Client: One leucine, on a helix of the target, lies where my antibody's heavy and light chains meet. The target is a DUF4325 domain-containing protein from Methanobrevibacter.

Target sequence: MVLIKLKEEFGVDLGSRSYAVKLFENLKNSSSKTTIDFEGIEFVSRSFSQEYLNSRLMADFEMEEINVPDAVRKMFNVVLKNNDIDMRY

Starting Fv: VH: EVQLVESGAEVKKPGSSVKVSCKASGDIFSSFDISWVRQAPGQGLEWMGGITPKSGTANYAQKFQGRVTITADESTSTAYMELSSLRSEDTAVYYCARVYDFLRLLLGSPPVMLVWGQGTTVTVSS VL: QSALTQPASVSGSLGQSVTISCTGSSSDIGEDNSVSWYQQHPGKAPNLMIYDGLVTLGVSNRFSGSKSGNTASLTISGLQAEDEADYYCSSSNLSGIFVFGGGTKLTVL

Backbone model:
Amino acid sequence: MVLIKLKEEFGVDLGSRSYAVKLFENLKNSSSKTTIDFEGIEFVSRSFSQEYLNSRLMADFEMEEINVPDAVRKMFNVVLKNNDIDMRY
Amino acid sequence: EVQLVESGAEVKKPGSSVKVSCKASGDIFSSFDISWVRQAPGQGLEWMGGITPKSGTANYAQKFQGRVTITADESTSTAYMELSSLRSEDTAVYYCARVYDFLRLLLGSPPVMLVWGQGTTVTVSS
Amino acid sequence: QSALTQPASVSGSLGQSVTISCTGSSSDIGEDNSVSWYQQHPGKAPNLMIYDGLVTLGVSNRFSGSKSGNTASLTISGLQAEDEADYYCSSSNLSGIFVFGGGTKLTVL
Repeated sequence: MVLIKLKEEFGVDLGSRSYAVKLFENLKNSSSKTTIDFEGIEFVSRSFSQEYLNSRLMADFEMEEINVPDAVRKMFNVVLKNNDIDMRY
Repeated sequence: EVQLVESGAEVKKPGSSVKVSCKASGDIFSSFDISWVRQAPGQGLEWMGGITPKSGTANYAQKFQGRVTITADESTSTAYMELSSLRSEDTAVYYCARVYDFLRLLLGSPPVMLVWGQGTTVTVSS
Repeated sequence: QSALTQPASVSGSLGQSVTISCTGSSSDIGEDNSVSWYQQHPGKAPNLMIYDGLVTLGVSNRFSGSKSGNTASLTISGLQAEDEADYYCSSSNLSGIFVFGGGTKLTVL
């Protein structure tokens, strides 16, 4: 069992594709279930979300996500369904 | 790294049965479902059914209900598809694929087939 | 008969864009379904290109997918010779049932 707390690794804003790249590089070769804890995450960018979802699809080990805030879930759905986001202030 | 390796080509007579195997590499065989898809020469892809290896529960496309049996053996990381009462129109390439449903719990998103075997050619001729 | 309807063939010139349609019933292509697109070159296994709006890793962003009503679309921009292949749409539901379209042969002129 591996637990990764994203707030502790990257802070409250997941604003960069590179954070998702680094996350999955650190998880390569895991032979046990990995739990990704989104508790306390306040923002995710589209680019982080695209990289996360693509890397998650390609993952060949058991994973789960817990404590996912509504804002993160909404952005993941936007990326997955290819919906436009209003980028105004 | 995940790979699916299927058994070798088969030549069968009408009325017989064929059993194709699909061996998964890696430690996560029971973590994913396995689907079977066939493709007759010059034709499209056709989903036959699938299995959840952990529970042994299989589901089948209506067209194949009664002729196809899908099983799994967790101890060997291998899924099997058996098609009975073969006819010439069952001549096809038979693919296995790992089914990923990684977003079902998180987003309520249906599964997808990502990793495919290399395909097994089954020829049914007299 | 395929549950999803695709055109049998489409063509486009190098550098142009093409769109391949995939139409089904509301139970096959609705809000509770995911639509995927597969590319298949001769003699090869299908390769997943798009899962809903998500372009898989290693696939060019020249490929995009969309869904409106009961029609999903695959758009390929900046056509290249290697894009010449057969393309299949597929839909899946939460019960793990899959259906395929009949396939579309893309010819690059």

Consultant: That is Leu80. I mark binder residues HC or LC for heavy or light chain, numbered sequentially along each; unmarked residues are the target's. All structures and outcomes here come from a structural model, so they are plausible predictions that no measurement confirms. Each mutant is built from, and compared with, the incumbent, the best design so far.

Client: Take HC Phe32 to Trp, LC Ser34 to Thr and LC Leu54 to Asn. The first two graze Ala59 and Lys81 respectively, while LC Leu54 rests against Leu53, Asn54 and Leu80.

Consultant: This is predicted to be severely damaging, with no reliable pose. Putting a polar amide against two leucines is a likely cause, though the mutations cannot be separated.

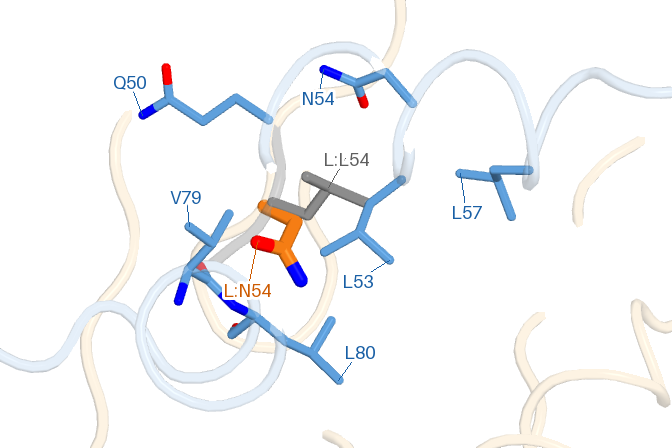
LC Leu54 to Asn, overlaid on the incumbent's pose near Leu53, Asn54 and Leu80, with the old side chain gray, the new one orange and target residues blue. Here and below, any dashes link polar atoms that lie close in one sampled model; the description keeps to bonds found in a majority of the models.

Client: What about LC Tyr51 to Met with LC Gly53 to Leu? The tyrosine leans on Leu80, and the glycine hydrogen-bonds to it, backbone to backbone.

Consultant: The pair is predicted to be highly damaging. The complex is unresolved, perhaps because the ring is lost or because leucine crowds the close approach of the backbones.

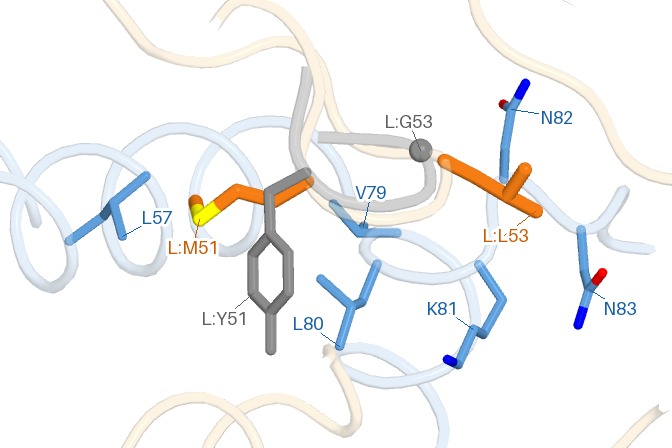
LC Gly53 to Leu and LC Tyr51 to Met, overlaid on the incumbent's pose near Leu57, Leu80 and Asn82.

Client: And HC Tyr100 to Val with LC Leu57 to Trp? The tyrosine only brushes target Leu57 and Ala59; the LC leucine contacts Asn54 and Met58.

Consultant: Predicted to be advantageous, this mutant becomes the incumbent. HC Val100 packs against target Leu57, and LC Trp57 keeps the old contacts while adding a backbone hydrogen bond to Asn54. Elsewhere, HC Arg98 reaches the Ala59 backbone and HC Leu106 leaves Glu65. A closer fit along this helix may explain the gain, through either mutation.

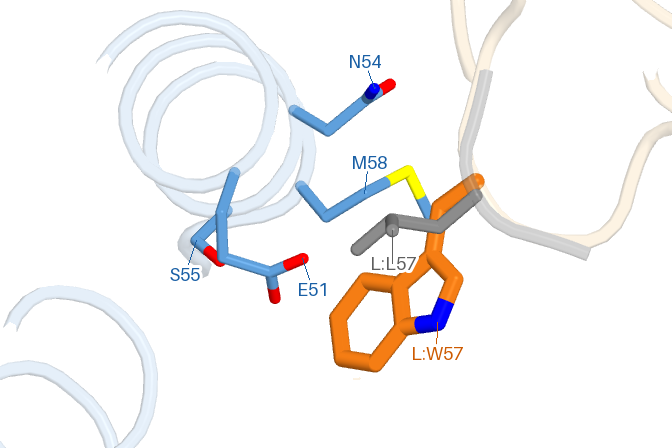
LC Leu57 to Trp beside Glu51, Asn54, Ser55 and Met58.

Client: How does HC Val100 to Phe fare, given that valine's contact with target Leu57?

Consultant: It is predicted to be very damaging, and no dependable pose emerges. Size alone is an incomplete explanation, since the starting design accommodates tyrosine here. The incumbent's arrangement may leave less room for a rigid ring.

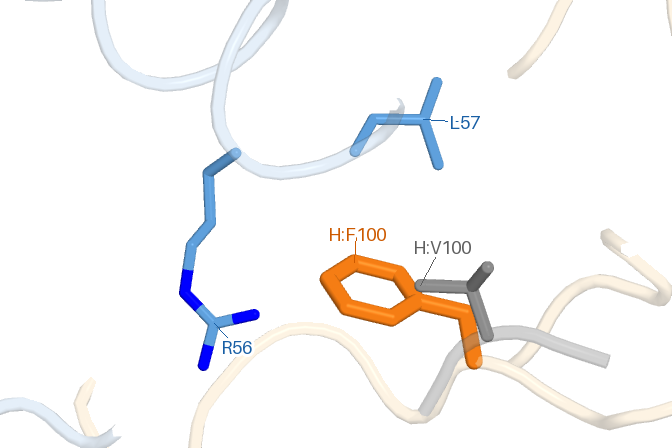
HC Val100 to Phe beside target Arg56 and Leu57.

Client: Consider HC Arg98 to Phe with HC Phe102 to Gln. The arginine bonds to the Ala59 backbone, and the phenylalanine covers target Leu53, Arg56 and Leu57.

Consultant: Together they are predicted to be severely damaging. The binder cannot be placed with confidence, which could reflect the lost hydrogen bond, the lost aromatic packing or both.

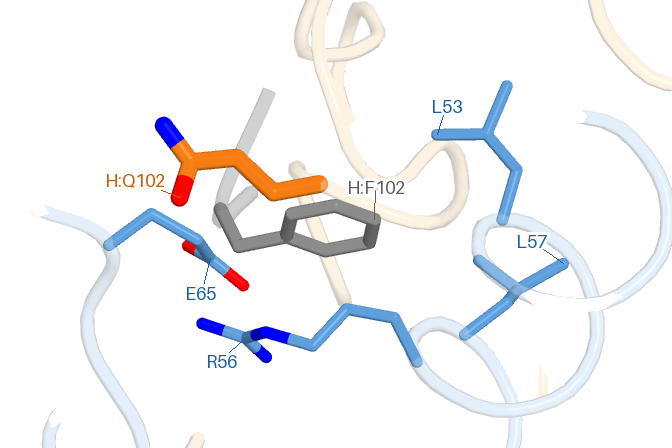
HC Phe102 to Gln, overlaid on the incumbent's pose near target Leu53, Arg56 and Leu57.

Client: What of HC Phe102 to Asn alone, at that same patch?

Consultant: That too is predicted to be highly damaging, without a credible pose. This isolates the position: a short amide apparently cannot replace the ring's broad contact.

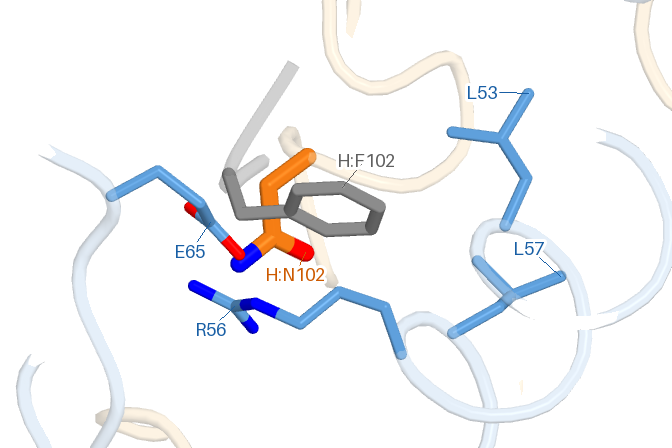
HC Phe102 to Asn, overlaid on the incumbent's pose near target Leu53, Arg56 and Leu57.

Client: Take HC Ile28 to Leu with HC Val100 to Phe. The isoleucine lies against Asp60 and Phe61, the valine against target Leu57.

Consultant: The combination is predicted to be very damaging and leaves the pose uncertain. HC Phe100 does as much alone, so this says little about HC Leu28.

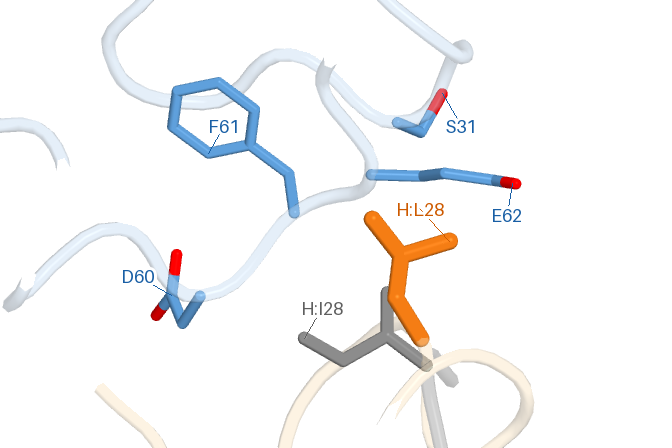
HC Ile28 to Leu, overlaid on the incumbent's pose near Asp60 and Phe61.

Client: What about HC Leu103 to Ile, LC Asn33 to Ser and LC Val55 to Met? In order, the originals contact Leu80, skim Lys81 and bond through the backbone to Asn54.

Consultant: These are predicted to be severely damaging, with no trustworthy complex. Isoleucine branches nearer the backbone and might disturb the loop, but the contacts identify no culprit.

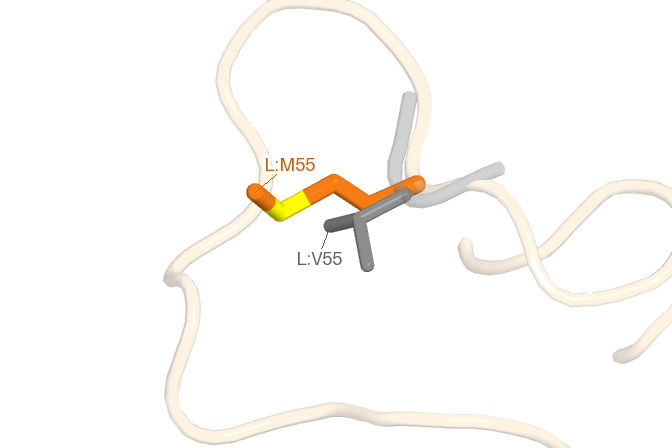
LC Val55 to Met, overlaid on the incumbent's pose, with no target residue close enough to draw.

Client: And HC Ser109 to Pro? The serine only grazes Leu80 and Lys81.

Consultant: Proline is predicted to be highly damaging, and the pose is unresolved. Such faint contacts hardly explain that. Proline restricts the backbone and removes its amide hydrogen, so it may distort CDR-H3.

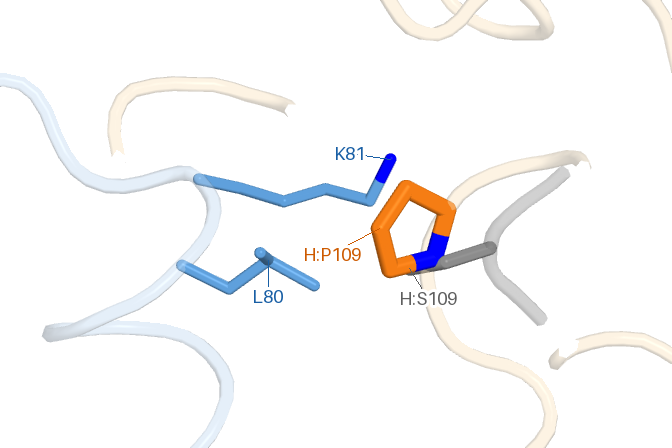
HC Ser109 to Pro, overlaid on the incumbent's pose near Leu80 and Lys81.

Client: Consider HC Val112 to Ile with LC Ser34 to Lys. The old residues lightly touch target Leu57 and Lys81 respectively.

Consultant: This mutant is predicted to be very damaging, lacking a reliable placement. The new lysine might repel Lys81, or the isoleucine might crowd the interface.

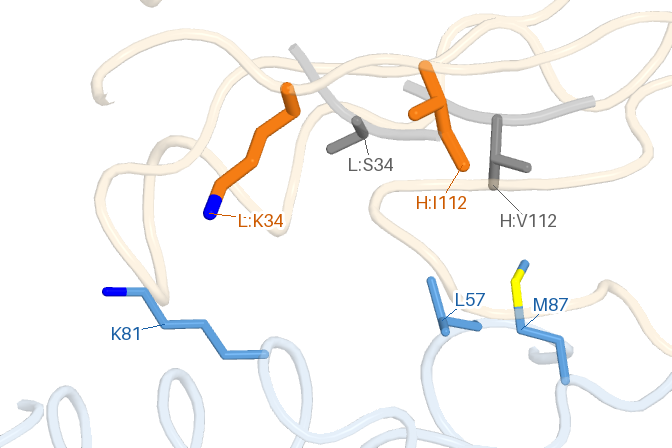
LC Ser34 to Lys and HC Val112 to Ile with target Leu57, Lys81 and Met87.

Client: What happens with LC Thr56 to Leu? The threonine just reaches target Asn54 and Leu57.

Consultant: Leucine is predicted to be advantageous and is carried forward. It packs against target Leu57, probably turning a marginal contact into a useful hydrophobic one.

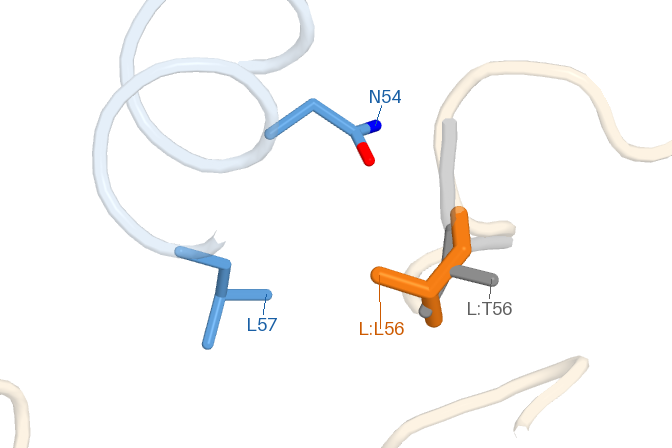
LC Thr56 to Leu beside target Asn54 and Leu57.

Client: Take HC Val100 to Lys with LC Gly53 to Ala. The valine sits on target Leu57, and the glycine has its backbone bond to Leu80.

Consultant: The pair is predicted to be advantageous, giving a new incumbent. HC Lys100 still contacts target Leu57 and now bonds to the Ala59 backbone, despite the like charge of nearby Arg56. LC Ala53 retains the Leu80 bond. HC Leu103 shifts from Leu80 to Arg56, and LC Ser34 bonds to Lys81. Lysine plausibly suits the site by pairing a flexible hydrocarbon stem with a hydrogen-bonding tip, though alanine may contribute.

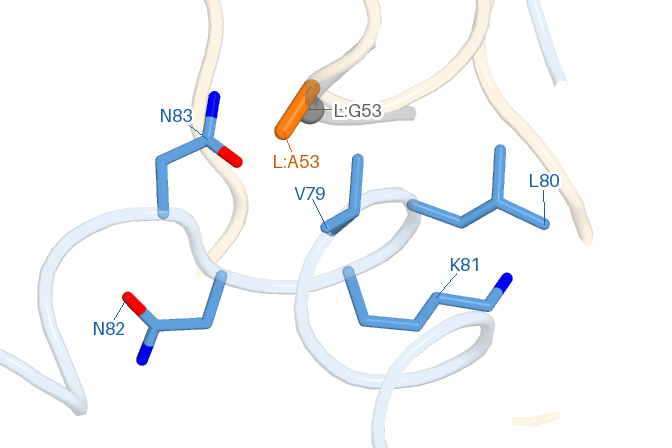
LC Gly53 to Ala beside Leu80, Lys81 and Asn82.

Client: How about HC Ile28 to Leu, HC Leu106 to Gln and LC Leu54 to Thr? The first now brushes Asp60 and Phe61, the second contacts Glu65 and Val68, and the third meets Leu53, Asn54 and Leu80.

Consultant: That set is predicted to be severely damaging, with no convincing pose. Trading two packed leucines for polar residues is the likely trouble, although neither is isolated.

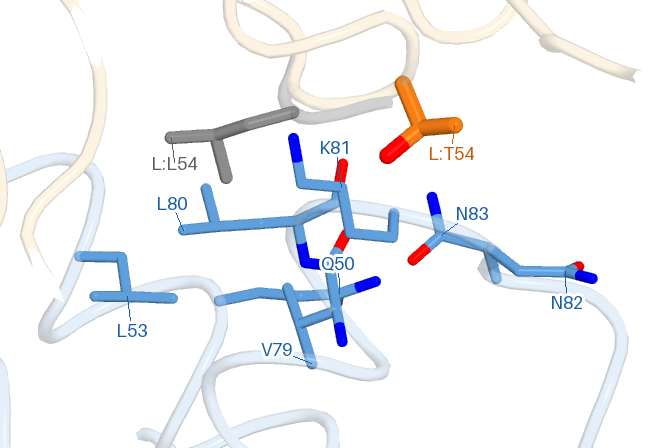
LC Leu54 to Thr, overlaid on the incumbent's pose near Gln50, Leu53 and Leu80.

Client: Consider HC Phe102 to Arg, HC Leu103 to Phe and LC Trp57 to Ser. The phenylalanine now covers target Leu53, Arg56, Leu57 and Leu80, and HC Leu103 contacts Arg56. The tryptophan spans Glu51, Asn54, Ser55 and Met58, with its backbone bond to Asn54.

Consultant: This mutant is predicted to be advantageous and takes over as incumbent. HC Arg102 bonds to the backbones of Arg56, Ala59 and Phe61 and rests on target Leu57, despite Arg56's charge. HC Phe103 covers the patch the old ring occupied. LC Ser57 keeps the backbone bond and adds a side-chain bond to Asn54. HC Phe29 gains Ser31 and HC Ser30 gains Asp60 and Phe61, while HC Val2 leaves Asp60 and HC Leu106 leaves Val68. Moving the ring along one position may free its old place for hydrogen bonding, but the credit belongs to the set.

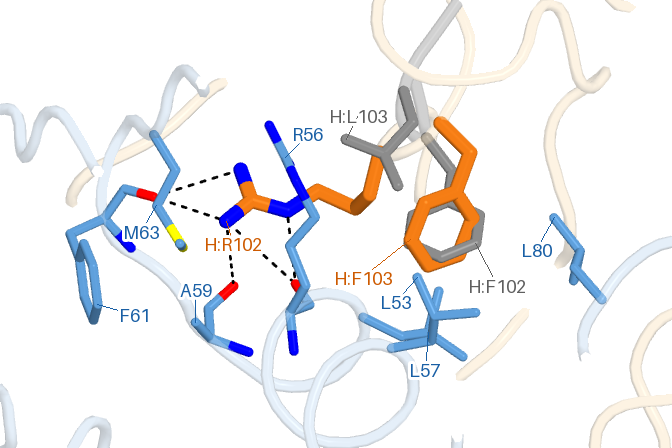
HC Phe102 to Arg and HC Leu103 to Phe with target Leu53, Arg56, Leu57, Ala59, Phe61 and Leu80.

Client: And HC Lys100 to Arg with HC Arg102 to Phe? Both old residues lean on target Leu57. The lysine bonds to the backbones of target Leu57, Met58 and Ala59, the arginine to those of Arg56, Ala59 and Phe61.

Consultant: The exchange is predicted to be highly damaging. HC Arg100 keeps the lysine's contacts except Met58, but HC Phe102 merely packs against Arg56. The HC Phe29 and HC Ser30 contacts just described disappear, though some packing returns elsewhere. Losing the backbone bonds probably matters, but neither mutation appears alone.

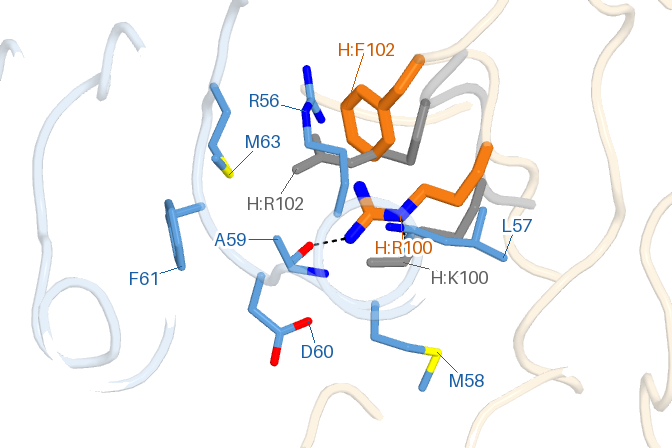
HC Arg102 to Phe and HC Lys100 to Arg with target Arg56, Leu57, Met58, Ala59 and Phe61.

Client: Which design ranks highest overall?

Consultant: The incumbent, which is predicted to be far better than the start. It carries HC Lys100, HC Arg102, HC Phe103, LC Ala53, LC Leu56 and LC Ser57.

Its sequence: VH: EVQLVESGAEVKKPGSSVKVSCKASGDIFSSFDISWVRQAPGQGLEWMGGITPKSGTANYAQKFQGRVTITADESTSTAYMELSSLRSEDTAVYYCARVKDRFRLLLGSPPVMLVWGQGTTVTVSS VL: QSALTQPASVSGSLGQSVTISCTGSSSDIGEDNSVSWYQQHPGKAPNLMIYDALVLSGVSNRFSGSKSGNTASLTISGLQAEDEADYYCSSSNLSGIFVFGGGTKLTVL

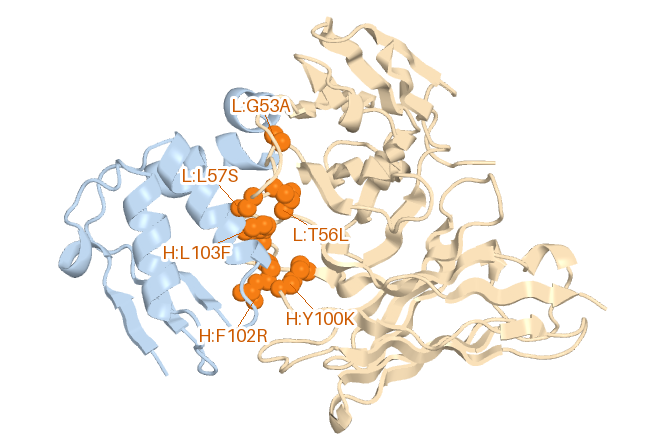
The whole final complex, with the target pale blue, the binder pale orange and side chains that differ from the start as orange spheres.

Client: So what does this target want from a binder?

Consultant: The predictions favor hydrophobic cover over target Leu53, Leu57 and Leu80, supplied by an aromatic ring at HC 103 alongside LC Tyr51 and LC Leu54. Leucine is preferred to threonine at LC 56, and HC Leu106 and HC Leu107 extend the cover to Phe76.

They also favor long, flexible hydrogen-bond donors, HC Lys100 and HC Arg102, for the target backbone between Arg56 and Phe61. Nearby, HC Arg98 and HC Lys54 form salt bridges with Asp60 and Glu62 respectively. A small residue at LC 53 preserves the backbone bond to Leu80, while LC Val55 and LC Ser57 bond to Asn54.

They disfavor phenylalanine replacing valine at HC 100, proline at HC 109, and a short amide in place of the CDR-H3 ring. Polar replacements for the packed leucines and bulk at LC 53 also look unfavorable, though that evidence comes only from combined mutations.